Engineer: The target is an H-NS family nucleoid-associated regulatory protein from the Burkholderia cepacia complex.

Target sequence: MSSGVAAIDAAGSPSSKSEVQPVVALIAQREALDAQINAAREAEREGAIGQIEELMKELDISVLDLQEKAHKRNSRRMSTAPKYRDPTTGRTWSGRGRQPAWLGNDPAAFLIQPDLPAI

Starting minibinder: SNGSAGYSPAELEEFLAKFDKLKKKLKKLLASVDGDDVESADKIENDIIIVELAMDATKEKLKAAKS

Predicted complex (target, then binder):
């Protein structure tokens, strides 16, 4: 019998159109949502920073001085070299943000070898 | 009368609580960043370090105020 069930036409099946969207349209919707999420995250970050700066000013703490100290501390960590690598796929992760699923519960097993100081 | 000179220990503890709340908010934002989005993670991590440094400075003021 016909296995083309997806082509069965019972009076022009208009309802089936509501379930099928072009892949391009779905990708565009996802990209638009990602942009909204990024904008919302940045706005929340900026709001939090504004409150932190107000508190620092009330306490007479130098915002610029702390930003410079934070930059120096963070630049030591800003080495973009990946820390972890999946030996089976070659994927890497810097150790920041959301942990990839391939790391599992034992990230030490995936650690890329640390740079040893040369003599 | 004592508007800018110094805060009481109780007031300084309130500042620490406010910083801690903001630090927790930033940590939640960091957890929401995709692992591939290094730029966004770096910005938020820098902000968290700033809060930690500000909390350390506030703890020093608290220690001095308790003397």
């Amino acid at each position: 019998m016909s296995s083309g069930v997806a082509a069965i036409d019972a009076a022009g099946s208009p309802s089936s159109k509501s379930e099928v969207q072009p892949v391009v349209a779905l990708i565009a919707q996802r990209e638009a949502l990602d942009a909204q999420i990024n904008a919302a995250r940045e706005a929340e970050r900026e709001g939090a920073i504004g409150q932190i700066e107000e508190l620092m000013k009330e306490l007479d703490i130098s915002v610029l001085d702390l930003q410079e100290k934070a930059h120096k501390r963070n630049s030591r960590r800003m080495s973009t070299a990946p820390k972890y690598r999946d030996p089976t796929t070659g994927r890497t992760w810097s150790g920041r943000g959301r942990q990839p699923a391939w790391l599992g519960n034992d990230p030490a097993a995936f650690l890329i070898q640390p740079d040893l100081p040369a003599i | 009368s004592n508007g800018s000179a110094g805060y009481s220990p109780a007031e300084l503890e309130e500042f620490l609580a406010k910083f801690d709340k903001l630090k927790k908010k930033l940590k939640k934002l960091l957890a929401s960043v995709d692992g591939d989005d290094v730029e966004s993670a770096d910005k938020i991590e820098n902000d968290i370090i700033i809060v930690e440094l500000a909390m350390d400075a506030t703890k020093e003021k608290l220690k001095a105020a308790k003397s």

Analyst: All structures and outcomes here are computed, and none is measured.

Engineer: Binder loop residue D34 only grazes target R98. With D34E alone, would binding stay the same?

Analyst: Yes, it is predicted to. The longer glutamate forms a salt bridge with R98, to no clear benefit. The starting design remains the template, meaning the best so far, and only substitutions that improve it are carried forward.

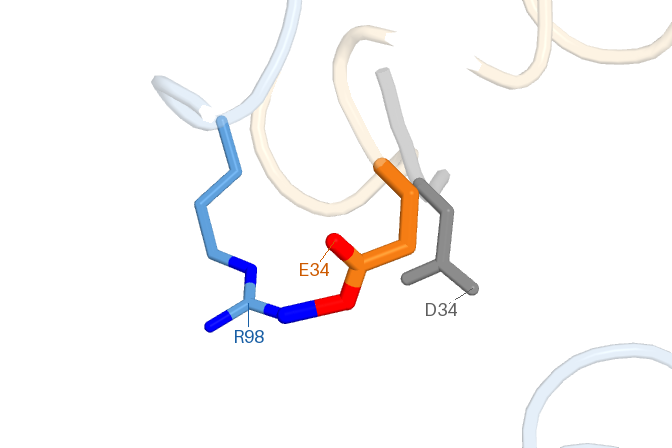
D34E beside target R98, with the old side chain gray, the new one orange and target residues blue. Each close-up shows one of several predicted models, with close polar atoms joined by dashes; the description keeps to bonds found in a majority of the models.

Engineer: Binder loop residue Y7 rests on target L59 and hydrogen-bonds to the backbone of target E58. Does binding drop after Y7R?

Analyst: No, predicted binding stays level. Arginine keeps the hydrogen bond but loses the L59 contact, which seems dispensable here.

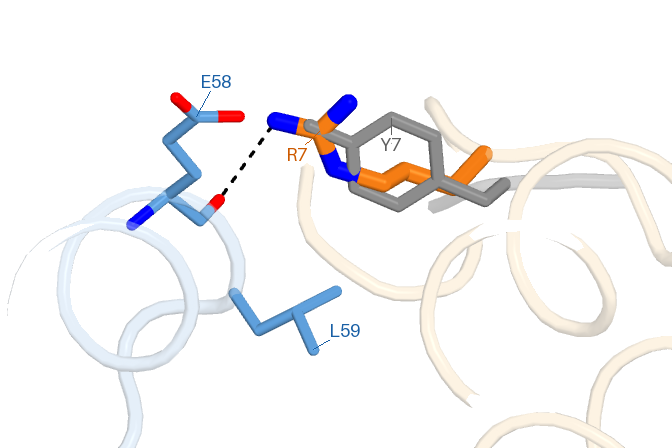
Y7R with target E58 and L59.

Engineer: V38, in the binder's second helix, has no lasting target contact. True or false: V38E binds less well than the template.

Analyst: False; it is expected to bind about as well. Glutamate pairs with target R96, and binder D42 with target R77. Exposed salt bridges may barely repay the cost of displacing water.

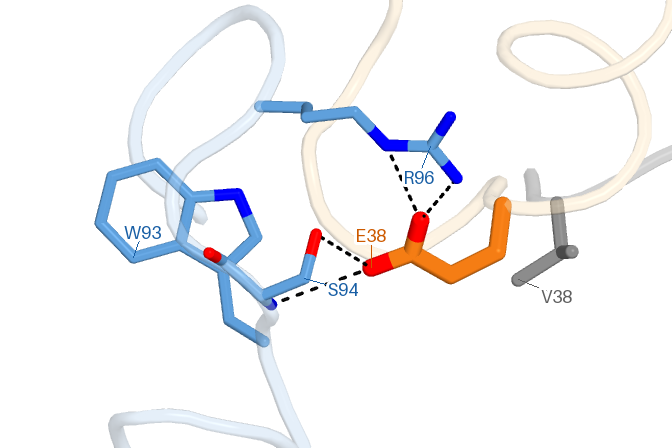
V38E with target W93, S94 and R96.

Engineer: Would Y7F, removing the hydroxyl from the binder tyrosine that contacts target E58 and L59, strengthen binding?

Analyst: No, modelled binding is about the same. The ring lies against both residues without the hydrogen bond. Taken with Y7R, this suggests neither interaction is essential individually.

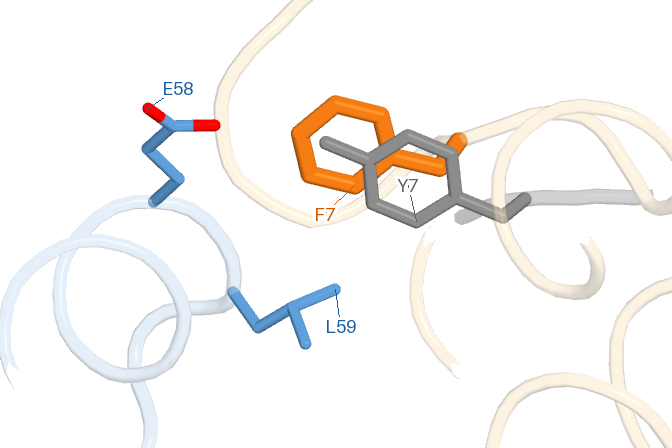
Y7F with target E58 and L59.

Engineer: In the second helix, binder A41 makes no steady contact and K43 brushes target E42 and R45. Does A41H+K43Q make a weaker binder?

Analyst: No, predicted binding is essentially unchanged. Neither new side chain engages the target any further. Binder N46 gains contacts with target A70 and H71 while binder E45 loses target R96, changes that may cancel.

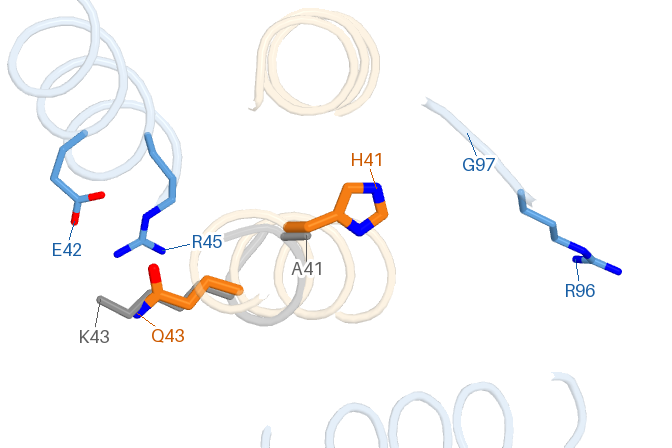
A41H+K43Q with target E42, R45, R96 and G97.

Engineer: Binder I50, midway along the second helix, touches target Q67. If I50F were the only difference, would binding hold steady?

Analyst: No, it is predicted to increase. The ring keeps Q67 and reaches target I52, E53, M56 and L66, probably filling a largely hydrophobic hollow that isoleucine cannot span. I50F joins the template.

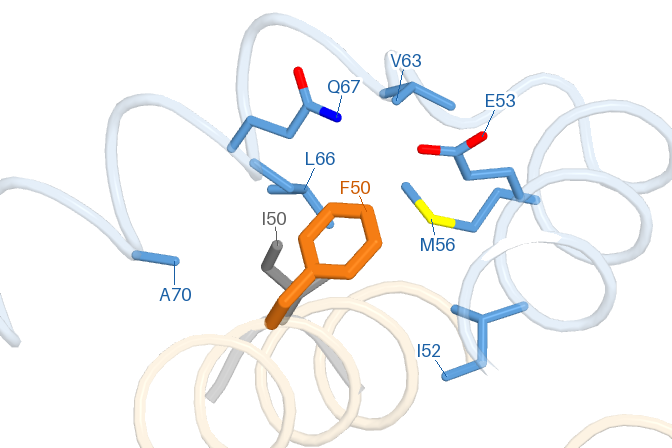
I50F with target I52, E53, M56, V63, L66, Q67 and A70.

Engineer: In the binder's first helix, F15 lies against target L55, E58 and L59, and L29 against target E44 and R45. Does binding fall with F15N+L29Y?

Analyst: Yes, in the prediction it falls. Tyrosine adds contact with target R41 and a hydrogen bond to E44, but the small, polar asparagine retains only L59. Lost hydrophobic cover is a plausible cause, though the substitutions are not tested separately.

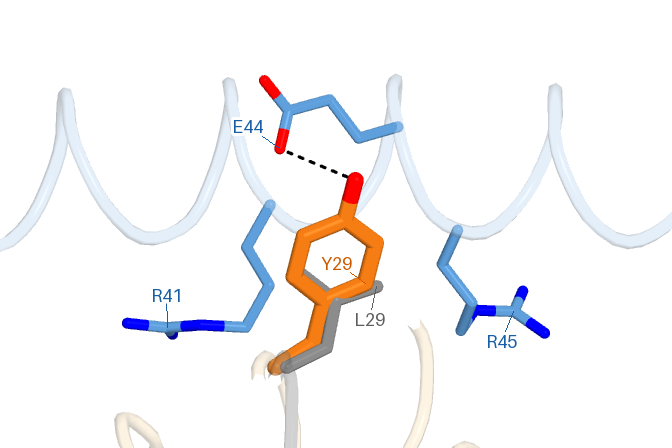
L29Y with target R41, E44 and R45.

Engineer: Binder S32 hydrogen-bonds to target R41, and binder A57 touches target I61. True or false: S32Q+A57Y binds less well.

Analyst: True, as modelled. Glutamine loses the hydrogen bonds. Tyrosine still meets I61, but binder K61 stops packing against target L59 and I61, perhaps through crowding. Either substitution could be responsible.

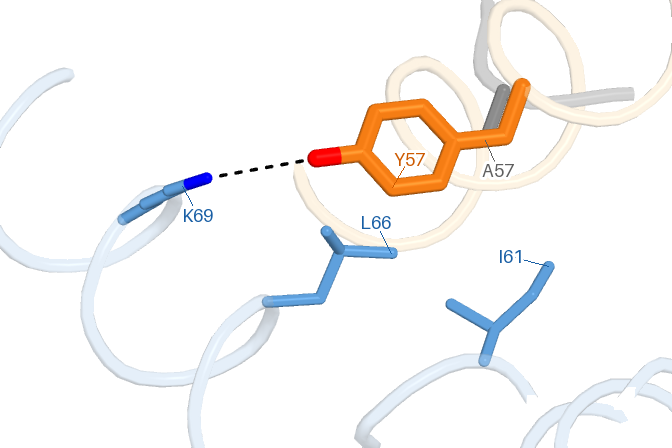
A57Y with target I61, L66 and K69.

Engineer: Binder L22 sits against target A48, Q51 and I52. Binder K61 touches target L59 and I61 and hydrogen-bonds to the L59 backbone. Would L22Y+K61Y strengthen binding?

Analyst: No, expected binding stays about the same. The tyrosines preserve those contacts, and Y22 adds target L55. There seems to be room for rings, but no reward for the pair.

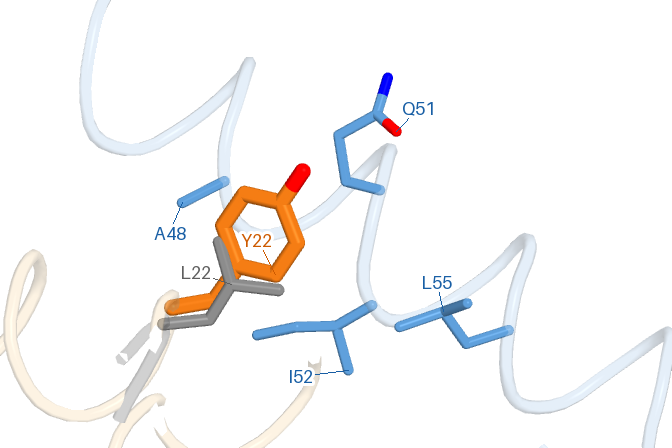
L22Y with target A48, Q51, I52 and L55.

Engineer: In the current template, binder D34 forms a salt bridge with target R98. Does D34E weaken binding here?

Analyst: No, computed binding is unchanged. This time glutamate hardly reaches R98. Since neither gaining nor losing the bridge shifts the outcome, it probably matters little.

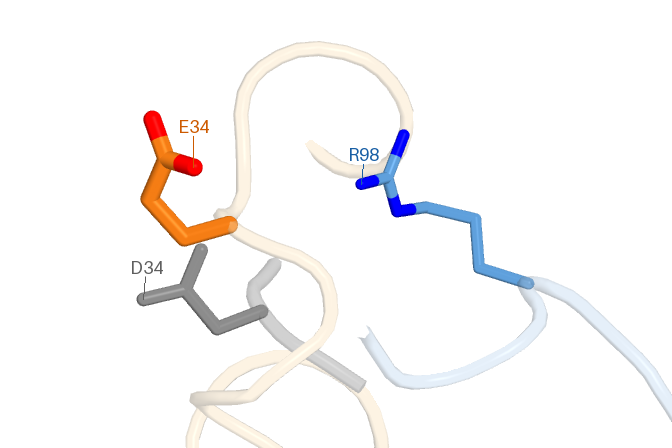
D34E with target R98.

Engineer: Binder F15 covers target L55, E58 and L59. With only F15Y, would binding remain the same?

Analyst: Yes, by the prediction. The ring keeps these contacts, and its hydroxyl hydrogen-bonds to E58. The packing likely counts for more than the added bond.

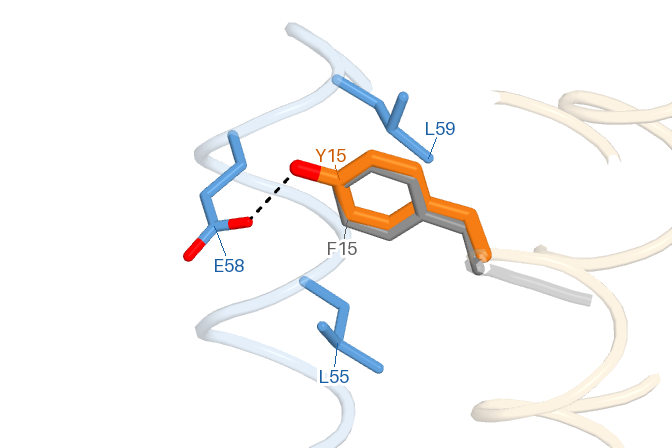
F15Y with target L55, E58 and L59.

Engineer: Binder F50 contacts target I52, E53, M56, L66 and Q67. Does binding go down after F50N?

Analyst: Yes, it is expected to decline. Asparagine only skims target L66 and A70, and is presumably too short and polar for this hollow.

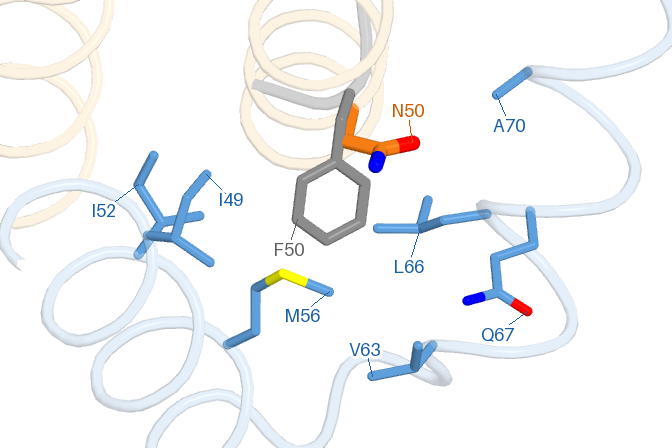
F50N with target I49, I52, M56, V63, L66, Q67 and A70.

Engineer: Neighboring binder V51 touches target I52. True or false: V51M falls short of the template.

Analyst: True; predicted binding is weaker. Methionine still touches I52, while binder F50 loses target E53. The longer chain may disturb the ring's fit, but the contacts offer little explanation.

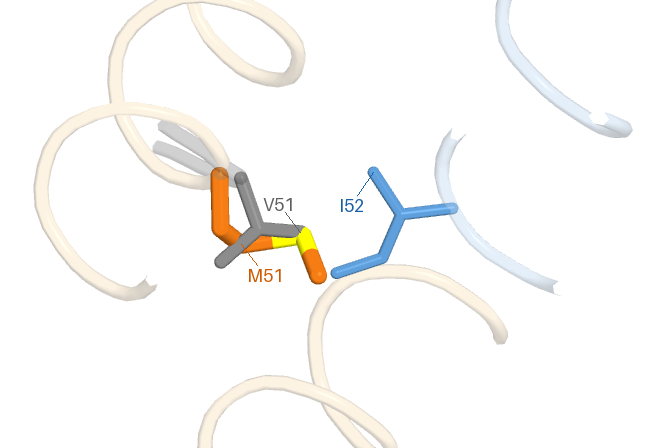
V51M with target I52.

Engineer: V33, in the loop between the binder's helices, leans on target R41. Would V33E strengthen binding?

Analyst: No, it is predicted to weaken. Glutamate keeps that contact, adds a salt bridge to R41, and makes a backbone hydrogen bond with target R98. These contacts do not explain the decline.

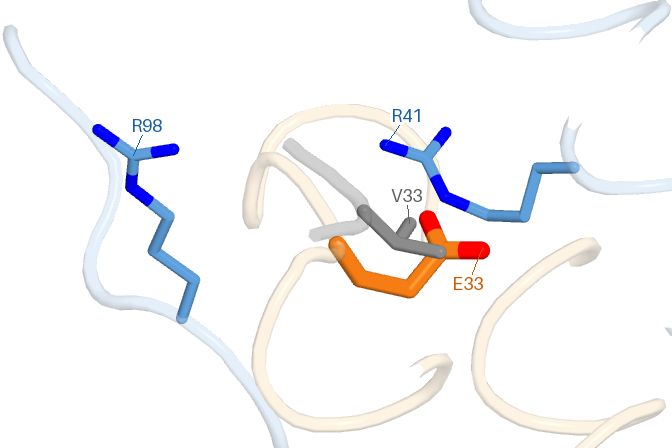
V33E with target R41 and R98.

Engineer: Binder F19, in the first helix, nestles among target I52, L55, M56 and L59. Does F19A make a weaker binder?

Analyst: Yes, weaker in the model. Alanine scarcely reaches I52. Binder F15 picks up I52 and M56, but apparently cannot replace the missing ring, and binder A57 and T58 lose their target contacts.

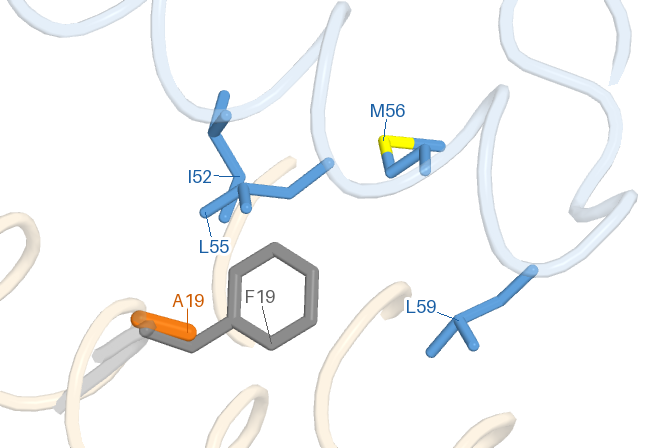
F19A with target I52, L55, M56 and L59.

Engineer: Binder V38 has no steady partner, and binder N46 touches target N74. With V38E+N46E, would binding stay the same?

Analyst: No, predicted binding rises. E38 hydrogen-bonds to target S94 and pairs with target R96. E46 lies along target A70, H71 and N74, hydrogen-bonding to H71. Acids plausibly suit this basic region. V38E alone was neutral on the earlier template, which hints at N46E or the combination, but N46E is never tested alone. Both enter the template.

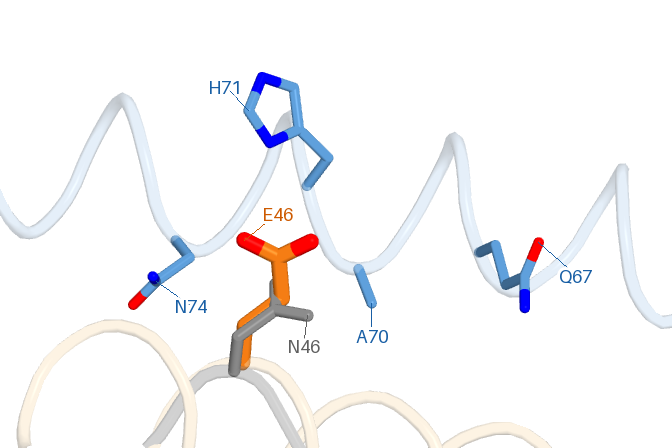
N46E with target Q67, A70, H71 and N74.

Engineer: Binder E46 has those contacts, and F50 now touches target V63 as well as its earlier partners. Does binding drop with E46M+F50V?

Analyst: Yes, modelled binding drops. Methionine loses A70 and the H71 hydrogen bond, and valine keeps only target Q67. Emptying the hollow would fit the other position 50 mutants, though either substitution may contribute.

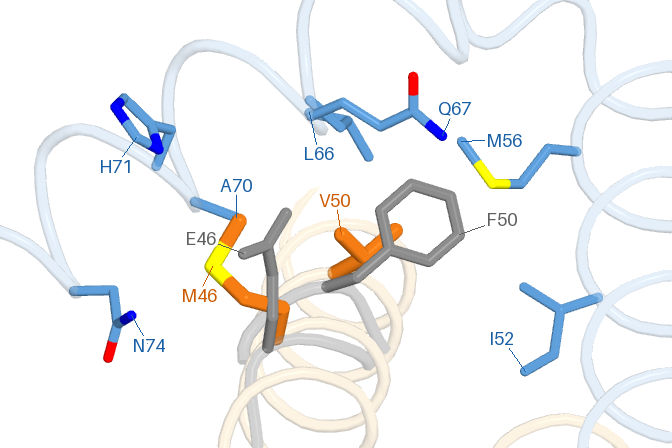
E46M+F50V with target I52, M56, L66, Q67, A70, H71 and N74.

Engineer: Binder S40, early in the second helix, has no regular target contact. True or false: S40R binds less well.

Analyst: False; predicted binding is comparable. Arginine hydrogen-bonds to target N38 but approaches the like-charged target R41, and binder D42 loses its bridge to target R96. These effects may offset each other.

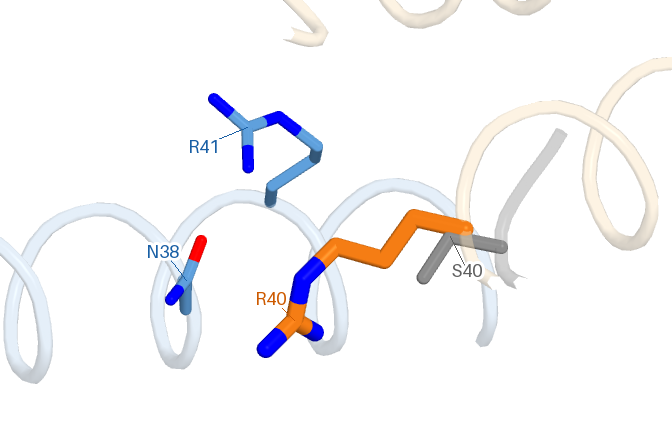
S40R with target N38 and R41.

Engineer: Binder K25, in the first helix, just brushes target E44 and A48. Would K25Q strengthen binding?

Analyst: No, computed binding stays about level. Glutamine is equally peripheral, so the charge here probably contributes little.

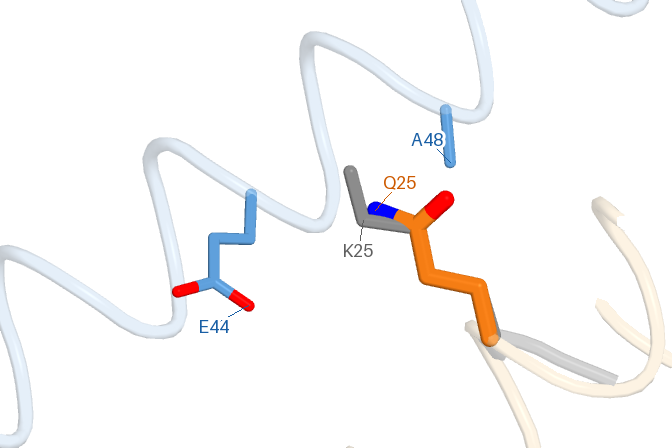
K25Q with target E44 and A48.

Engineer: Which design is best overall?

Analyst: The one carrying V38E+N46E+I50F. It is predicted to bind far better than the starting design, with a confidently modelled interface.

Final sequence: SNGSAGYSPAELEEFLAKFDKLKKKLKKLLASVDGDDEESADKIEEDIIFVELAMDATKEKLKAAKS

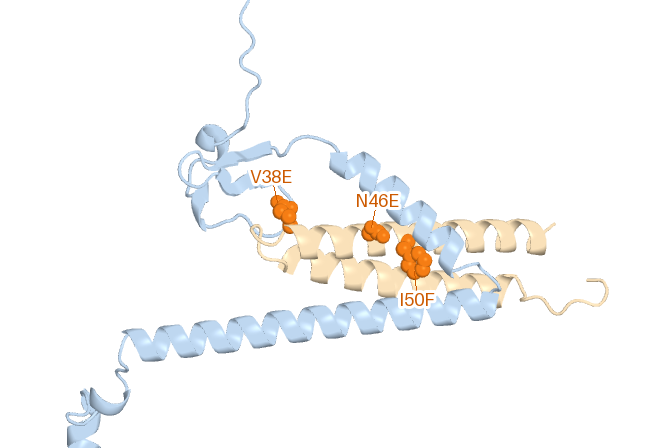
The final complex, with the target pale blue, the binder pale orange and the substituted side chains as orange spheres.

Engineer: What does this target want from a binder?

Analyst: The predictions favor aromatic rings at binder positions 19 and 50, against the hydrophobic surface formed by target I52, L55, M56, L59, V63 and L66. Position 15 accepts phenylalanine or tyrosine. They also favor glutamates at binder positions 38 and 46 together, facing target R96 and H71, with valine retained at 33 and 51. Binder positions 7, 25, 34 and 40 tolerate the changes tried.

They disfavor small side chains at 19 or 50, methionine at 51 and glutamate at 33, as well as the pairs F15N+L29Y and S32Q+A57Y. An extra salt bridge or hydrogen bond is no assurance of better predicted binding; the clearest gain from a single substitution comes with broader hydrophobic packing.